# Swapping side chains on a minibinder for a LytR/AlgR regulator

The target is a LytR/AlgR family response regulator transcription factor from Negativibacillus, or possibly one domain of it.

Target sequence: MLSVIICDDSYEINDDLFEIIEEYFRQKEIPVVIQQYYDSKKLIETMPFFDIMFLDIEMPQYNGIEVAKAFRKKSSWGQIIYVTSYAQYAQTAYSVHAFGYITKPVNENSISSILDEALKYLGKKSPHNRLSIMTEMGVKHVAIEDIYYFETYERKVRMVSKDGKYIFKGTIEEIYKKIDQSIFACPHQSFLVNFLHIDYLKGYDIFIDNGDLIPLSQKRTVEFKKKYYDFLEDTYYMI

Starting minibinder, 80 residues: MRYVKEALILPSGLWIRIEYPEDPEDGDRGKVKVRTPEGEEKEAEAKVKVLENGNYILILELPEDIREELEEELEELESQ

Modelled complex:
């Protein structure tokens, strides 16, 4: 189910956004949770999960750029749409990988248009943007973009992610069958690598952007490189 | 006092809107609006319960059939 967040310290604008966005999802019959925030400090302290965030730039405690940076330190997931009176801040907004930018006053047409594009973009990504795994420490929910790779570890699997390493029961092959094979592949029987985190390939080594090295077996090189280059071709048009 | 809104549109078409104080105190009340998949509209209340750690939860005083459906749908979504 989609999660939409609205953050603007103006009661009038925040309520206008809420009513327009709620009506959009009602008419489209799309399941959603919509949550209001007036206080950017409270938003940062809560750090809620979101798929789409409507975010004002000019706010008293933390401006929208500072809020977006805080969320991006934790995860690259989610589409941030700035809503502002100040069109000159559009260039600054790009520094945090914003999805879109709309100017006040807000209206149904501009909100519907940018929501149509945001949903279209999210629909091109796997609808399974998170992975839930049973680890020895309990259930772990992790965003796909936060996973570097999986490796065989003492007859189990170890997931290497931005917030730590997690061990769970299974095999690399079992995970590969259940995961989005357009963004993950096996360069070696003991590894399942996220294409999003490949820095570069050199010889039979895969350089991950966290500094780790993953072997690319000679027998898998042709198939792995084909899948990786297909991924790169599709990704260039998304950025 | 400022009020925040939350809206849930569930896979069944069940729609719930909650309005409650932004910085709630224990025992504060919120307003709940419900629309069933069949289009029937109902009103209810929410009650704020502040936890020992300073966080809070919203207790929705819904009709039993609606409460059970909401809980079932939320549990199924959270297990993903």

The site centres on the target strand from Val32 to Tyr37 and the neighbouring helix bearing Asp15, Phe18, Glu19, Glu22, Phe25 and Arg26. The binder's first strand pairs with that target strand through backbone hydrogen bonds.

All structures and outcomes here are computed predictions, not measurements. Each mutant carries swaps in the binder and is compared with the baseline, the best design so far.

## 1. Pro11Ala

Binder Pro11, in a loop, rests against target Pro31. What affinity change is predicted for Pro11Ala?

None to speak of, and the baseline stays. Alanine only grazes target Pro31, suggesting that this contact contributes little here.

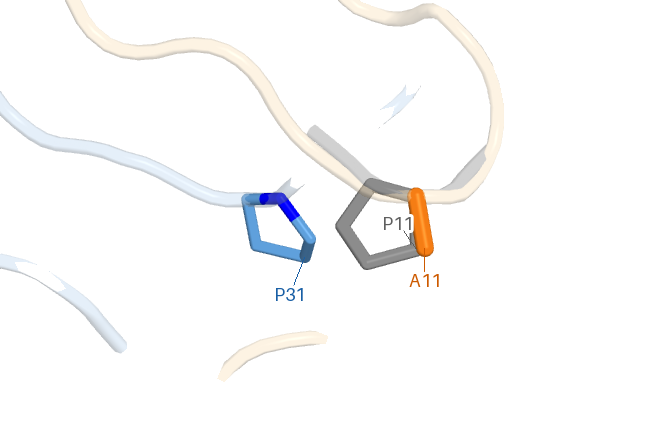
Pro11Ala near target Pro31, with the old binder laid onto the new pose: old side chain gray, new one orange, target residues blue. Throughout, dashed lines are the polar contacts of just the one model drawn; the text goes by what most predictions agree on, which may be fewer bonds.

## 2. Ala7Ser + Leu8Ile + Ile9Leu + Leu10Met

In the binder's first strand, Ala7 touches target Phe18, Glu22 and Ile34, and Ile9 touches target Phe25, Arg26 and Val32. Leu8 and Leu10 make only glancing contact. Is this mutant predicted to be affinity-enhancing, affinity-reducing or neutral?

Affinity-enhancing, and it becomes the baseline. Ser7 adds a hydrogen bond to target Glu22, while Ile8, Leu9 and Met10 lie against target Val33, Glu29 and Met1, respectively. Backbone pairing survives. The hydrogen bond and fuller packing may both help, but no single swap can be credited.

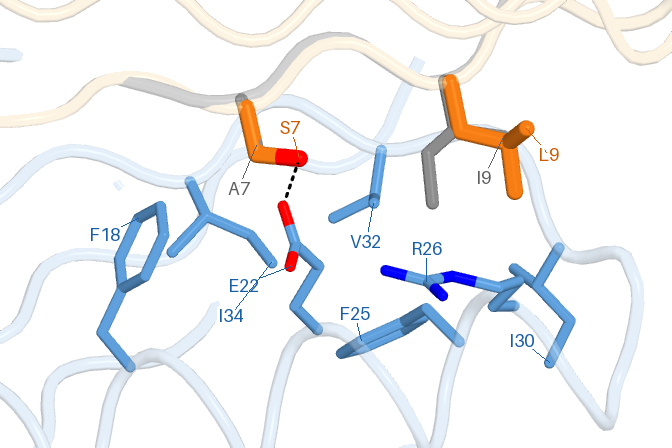
Ile9Leu and Ala7Ser with target Phe18, Glu22, Phe25, Arg26, Val32 and Ile34.

## 3. Pro24Glu

Binder Pro24, in a loop, brushes target Lys42. How would you characterise the modelled effect of Pro24Glu on binding?

Unfavourable. Glu24 forms a salt bridge with target Lys42, but binder Asp23 and Glu22 lose their bonds to that lysine. The swap seems to trade existing interactions for a new one, and removing proline may loosen the loop.

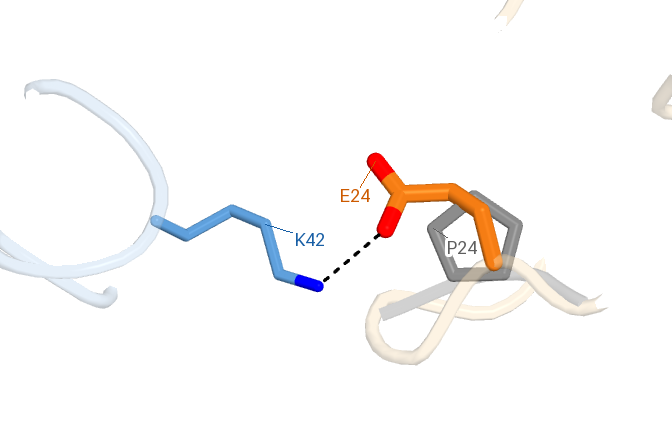
Pro24Glu and target Lys42, with the old binder laid onto the new pose.

## 4. Trp15His

Binder Trp15, on the second strand, lies against target Glu22 and Arg26 and hydrogen-bonds to the glutamate. What is the expected binding outcome of Trp15His?

Probably diminished binding. Histidine keeps the hydrogen bond but no longer reaches target Arg26. The smaller ring likely gives up packing without a stronger interaction in return.

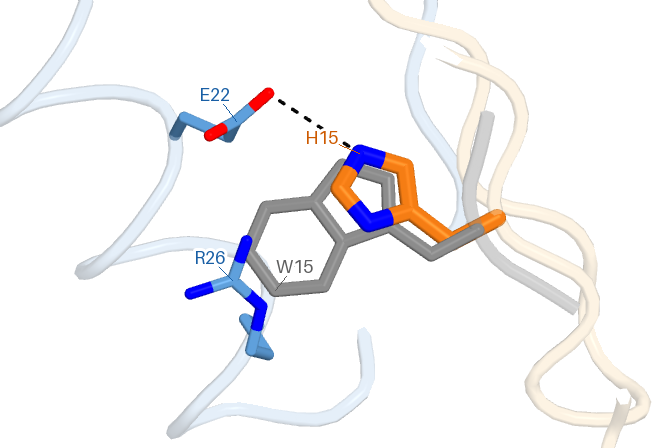
Trp15His with target Glu22 and Arg26.

## 5. Glu6His

Binder Glu6, in the first strand, packs against target Gln35. Is predicted binding up, down or flat after Glu6His?

Down. Histidine touches target Val33 as well as Gln35, so lost contact does not explain the result. A polar ring may simply fit poorly there.

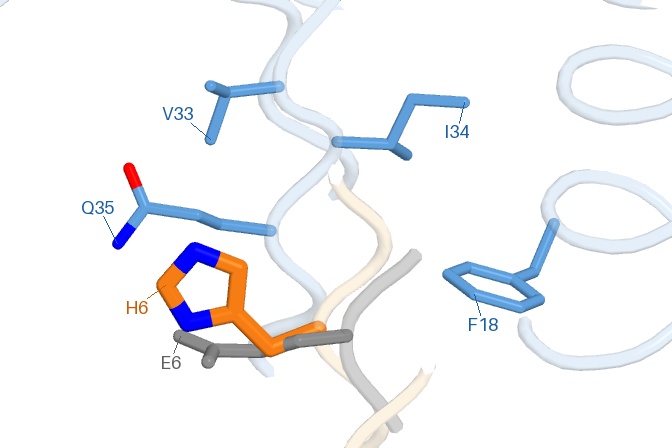
Glu6His with target Phe18, Val33, Ile34 and Gln35.

## 6. Leu9Thr

Binder Leu9 touches target Glu29 and pairs its backbone with target Val32. What affinity change is expected from Leu9Thr?

A decrease. Threonine keeps the pairing and touches target Arg26, but binder Ser7 loses its packing on target Phe18 and Ile34, and binder Met10 leaves target Met1. A short, polar side chain may seat the strand less well, despite new contacts with target Met137 and Val139.

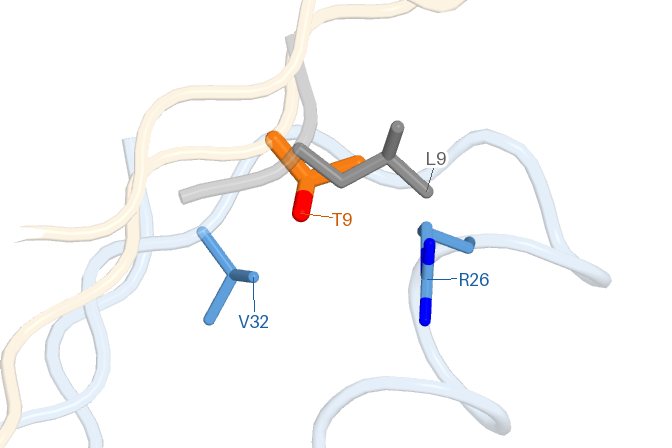
Leu9Thr with target Arg26 and Val32, the old binder laid onto the new pose.

## 7. Lys5Thr

Binder Lys5 forms salt bridges with target Asp15 and Glu19, lies against target Phe18 and pairs its backbone with target Gln36. Would you classify Lys5Thr as enhancing, reducing or neutral for predicted affinity?

Strongly reducing, and the mutant cannot be placed on the target with confidence. Threonine lacks the charge and reach to engage those acids, which probably contributes.

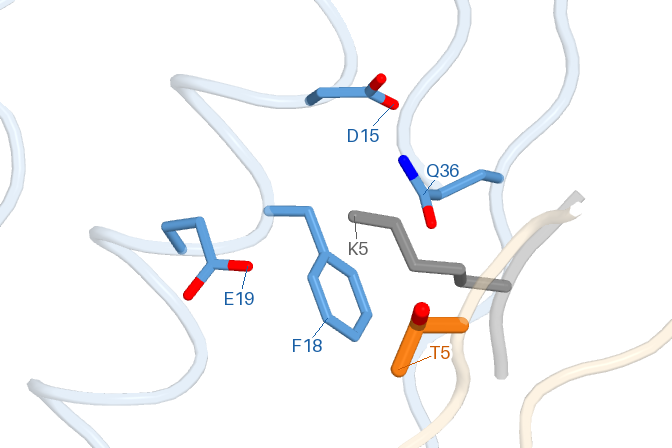
Lys5Thr with target Asp15, Phe18, Glu19 and Gln36.

## 8. Tyr3Lys + Ile8Leu + Met10Lys + Pro11Ile

Binder Tyr3 skims target Gln36 and Tyr38, while binder Ile8, Met10 and Pro11 meet target Val33, Met1 and Pro31, respectively. What effect are these swaps predicted to have on binding?

A very unfavourable one, and no reliable pose emerges. Putting a charge against nonpolar target Met1 could be costly, but the swaps cannot be judged separately.

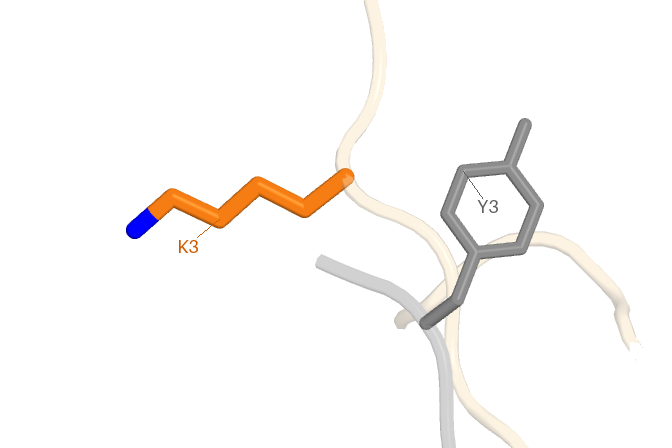
Tyr3Lys, with the mutant laid onto the earlier design's pose and no target residue near enough to draw.

## 9. Trp15Arg

Binder Trp15 hydrogen-bonds to target Glu22 and covers both it and target Arg26. What binding outcome is expected from Trp15Arg?

Probably improved binding, and this is the new baseline. Arginine forms a salt bridge with target Glu22, and binder Leu9 settles against target Phe25, Arg26 and Val32. The histidine mutant gained some of that packing too, so the charge pair is the likelier advantage.

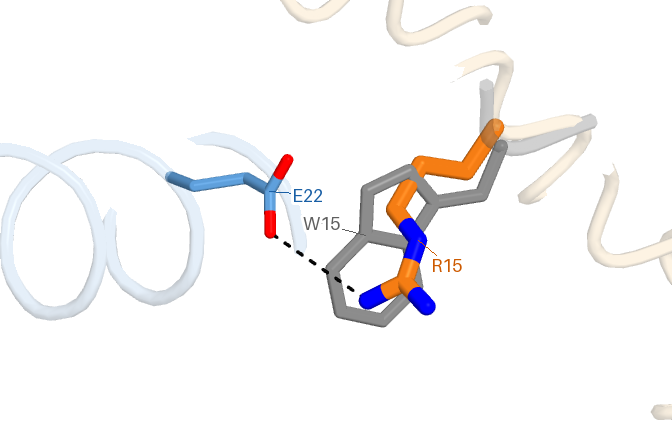
Trp15Arg and target Glu22, with the old binder laid onto the new pose.

## 10. Ile59Thr + Glu75Gly

Binder Ile59, on the fifth strand, touches target Met137, and Glu75, in the binder's helix, forms a salt bridge with target Lys178. Up, down or flat: where does modelled binding go?

Down. Neither new residue keeps a steady hold on the target. Either loss could matter, as could glycine's tendency to weaken helices.

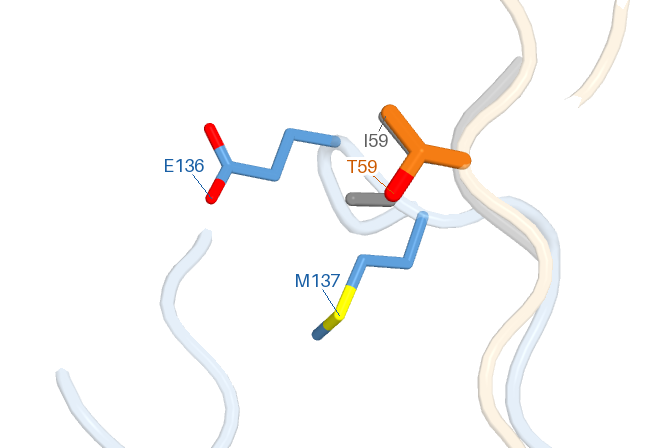
Ile59Thr with target Glu136 and Met137.

## 11. Glu6Leu + Ile57Thr

Binder Glu6 now lies against target Val33 and Gln35, and Ile57, on the binder's fifth strand, against target Met137. What is the expected change in affinity?

An increase, so both swaps enter the baseline. Leu6 keeps the glutamate's partners, while Thr57 makes no lasting contact. Binder Tyr20 and Glu22 gain hydrogen bonds to target Gln35 and the backbone of target Tyr38, respectively, though some packing is lost elsewhere. Leucine plausibly suits nonpolar target Val33, but its contribution is not isolated.

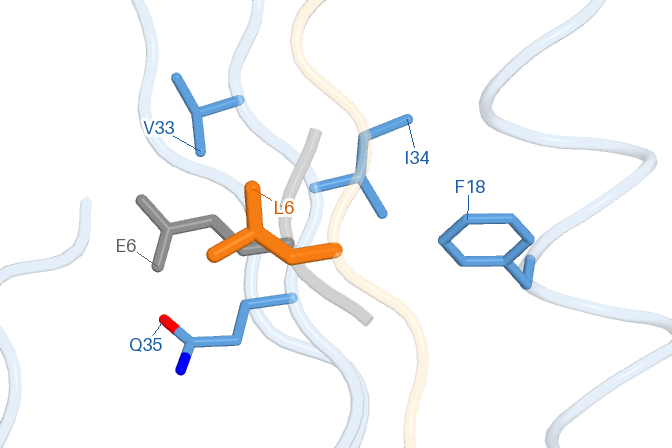
Glu6Leu with target Phe18, Val33, Ile34 and Gln35.

## 12. Tyr3Lys + Lys5Ala + Leu51Lys + Leu74Met

Binder Lys5 bridges target Asp15 and Glu19. Binder Tyr3 and Leu74 graze target Tyr38 and Met1, respectively, and binder Leu51 has no steady partner. Is the mutant predicted to enhance affinity, reduce it or leave it alone?

To reduce it. Ala5 retains the backbone pairing and touches target Phe18, but the salt bridges vanish. Met74 packs against target Met1, while Lys3 and Lys51 make only faint contact. The missing bridges are the likeliest cause, though their loss alone may not explain the steeper decline with Lys5Thr.

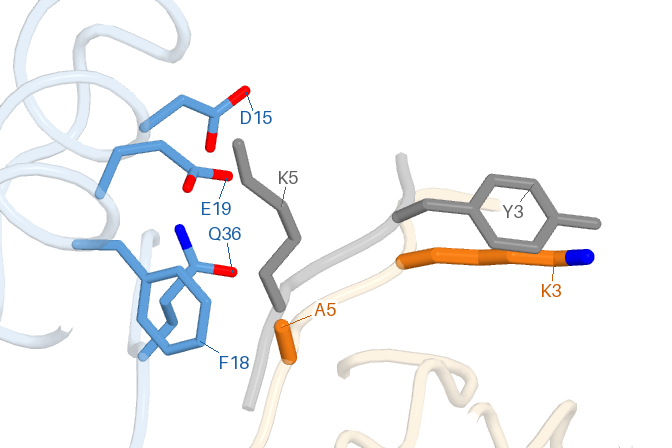
Lys5Ala and Tyr3Lys with target Asp15, Phe18, Glu19 and Gln36.

## 13. Glu78Ala

Glu78, in the binder's helix, has no lasting contact with the target. How would you describe the computed effect of Glu78Ala on binding?

Unfavourable. Alanine has no steady partner either, and the contacts offer no explanation.

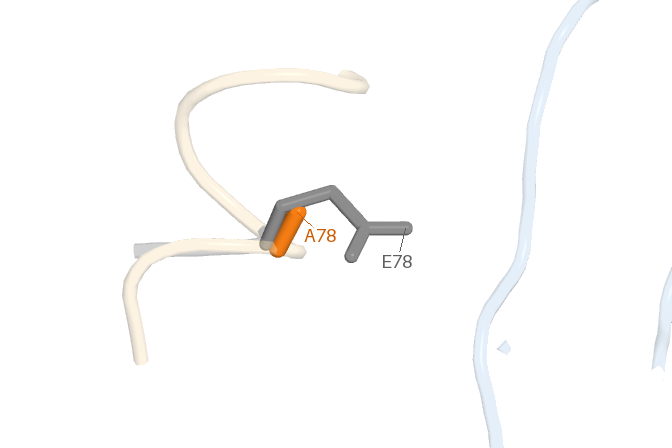
Glu78Ala, with the old binder laid onto the new pose and no target residue within drawing range.

## 14. Leu9Thr

In the current baseline, binder Leu9 nestles against target Phe25, Arg26 and Val32. What is the expected binding outcome of Leu9Thr here?

Probably much diminished binding. Threonine keeps the backbone pairing but packs only against target Arg26. The penalty is larger than before, plausibly because leucine now has hydrophobic contacts to lose.

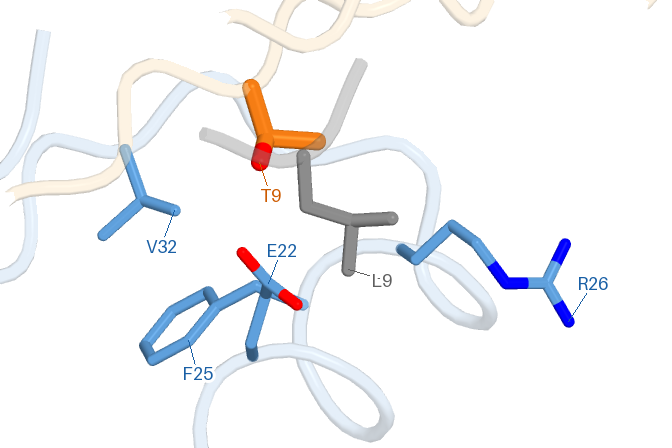
Leu9Thr with target Glu22, Phe25, Arg26 and Val32.

## 15. Ser7Tyr

Binder Ser7 touches target Phe18, hydrogen-bonds to target Glu22 and pairs its backbone with target Ile34. Does predicted binding go up, go down or stay flat after Ser7Tyr?

It goes down. Tyrosine packs against target Phe18, Glu22, Val32 and Ile34 but loses the side-chain hydrogen bond. Binder Leu9 leaves target Phe25 and Arg26, and binder Arg15 comes near the like-charged target Arg26. The ring probably crowds its neighbours.

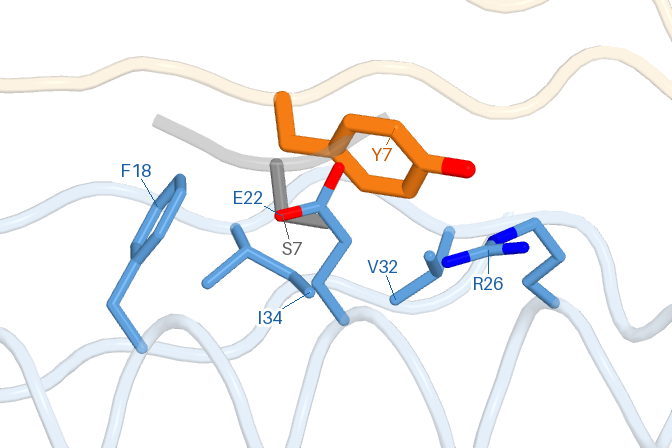
Ser7Tyr with target Phe18, Glu22, Arg26, Val32 and Ile34.

## 16. Leu51Phe

Leu51, on the binder's fourth strand, makes no consistent target contact. What affinity change is predicted for Leu51Phe?

Essentially none, so leucine stays. Phenylalanine reaches target Met137, and binder Arg2 gains a hydrogen bond to target Tyr11, but these peripheral additions apparently count for little.

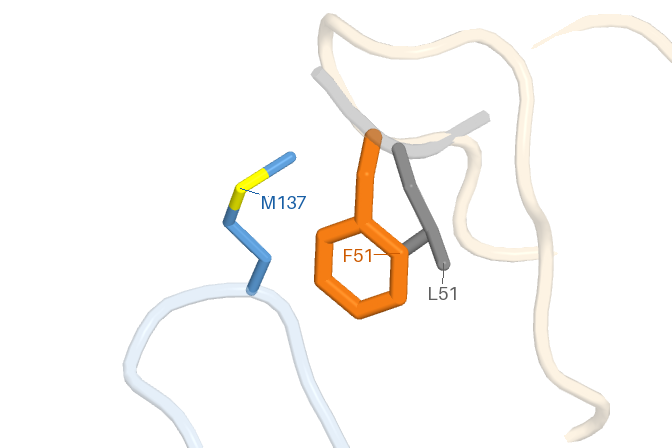
Leu51Phe with target Met137.

## 17. Pro11Ala

Binder Pro11 still rests on target Pro31, though nearby binder residues have changed since the first mutant. Is Pro11Ala predicted to be affinity-enhancing, affinity-reducing or neutral here?

Affinity-enhancing, and it joins the baseline. This time alanine stays packed against target Pro31, and binder Leu77 gains contact with target Met1. The earlier swaps may have positioned the loop to accommodate it.

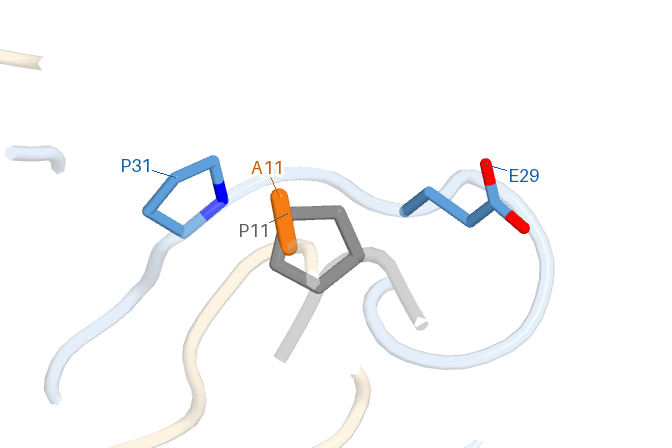
Pro11Ala with target Glu29 and Pro31.

## 18. Leu6Ile + Met10Arg + Arg15Tyr + Leu58Phe

Binder Leu6 touches target Val33 and Gln35, and binder Met10 touches target Met1. Binder Arg15 forms a salt bridge with target Glu22, and binder Leu58 brushes target Met137. How is binding predicted to respond?

Very unfavourably, and the pose shifts. Ile6 keeps its partners, but Arg10 only grazes target Met1 and Pro31, Tyr15 trades the salt bridge for a hydrogen bond, and Phe58 has no steady contact. Binder Leu9 also stops packing against target Phe25 and Val32. The lost charge pair and packing probably both matter, though neither is isolated.

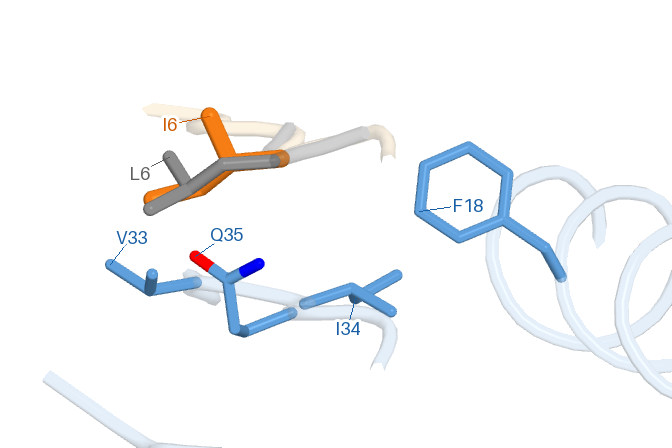
Leu6Ile with target Phe18, Val33, Ile34 and Gln35.

## The best design and what the target favours

The best design is mutant 17, carrying Glu6Leu + Ala7Ser + Leu8Ile + Ile9Leu + Leu10Met + Pro11Ala + Trp15Arg + Ile57Thr. It is predicted to bind far better than the start, with a confidently modelled interface.

Final sequence: MRYVKLSILMASGLRIRIEYPEDPEDGDRGKVKVRTPEGEEKEAEAKVKVLENGNYTLILELPEDIREELEEELEELESQ

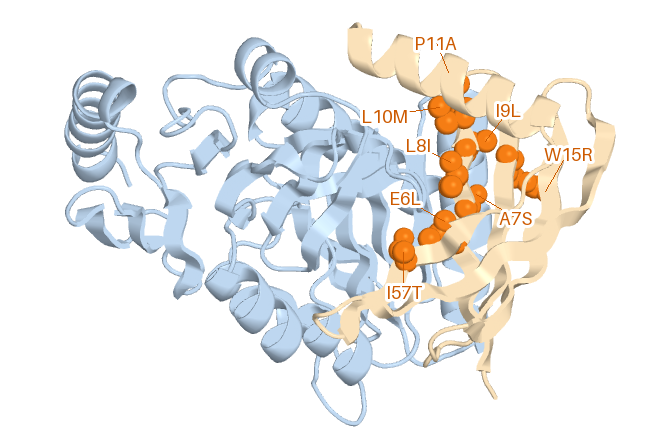
The final complex, target pale blue and binder pale orange, with side chains that differ from the start as orange spheres.

The predictions favour a binder strand whose positions 5, 7 and 9 pair with the backbone of target Gln36, Ile34 and Val32. Their side chains face the target helix and need different chemistry: a long, positive lysine at 5 for target Asp15 and Glu19, a small residue such as serine at 7 beside target Phe18 and Glu22, and a hydrophobic one such as leucine at 9 against target Phe25 and Val32.

On the binder's second strand, the models prefer arginine at 15 for target Glu22, alongside the untested Arg17, which bridges target Glu19 and Glu22. Leucine at binder position 6 and methionine at 10 appear to suit target Val33 and Met1, though both arrived with other swaps. Alanine at 11 helps only in the later setting.

The predictions argue against shortening binder Lys5, or placing histidine at 6 or 15, a bulky ring at 7, threonine at 9 or glutamate at 24. Positive charge at 10 is suspect, though tried only in combination. Extra contacts, including those around target Met137, offer no dependable gain, so the models favour preserving the paired strand and its charged anchors first.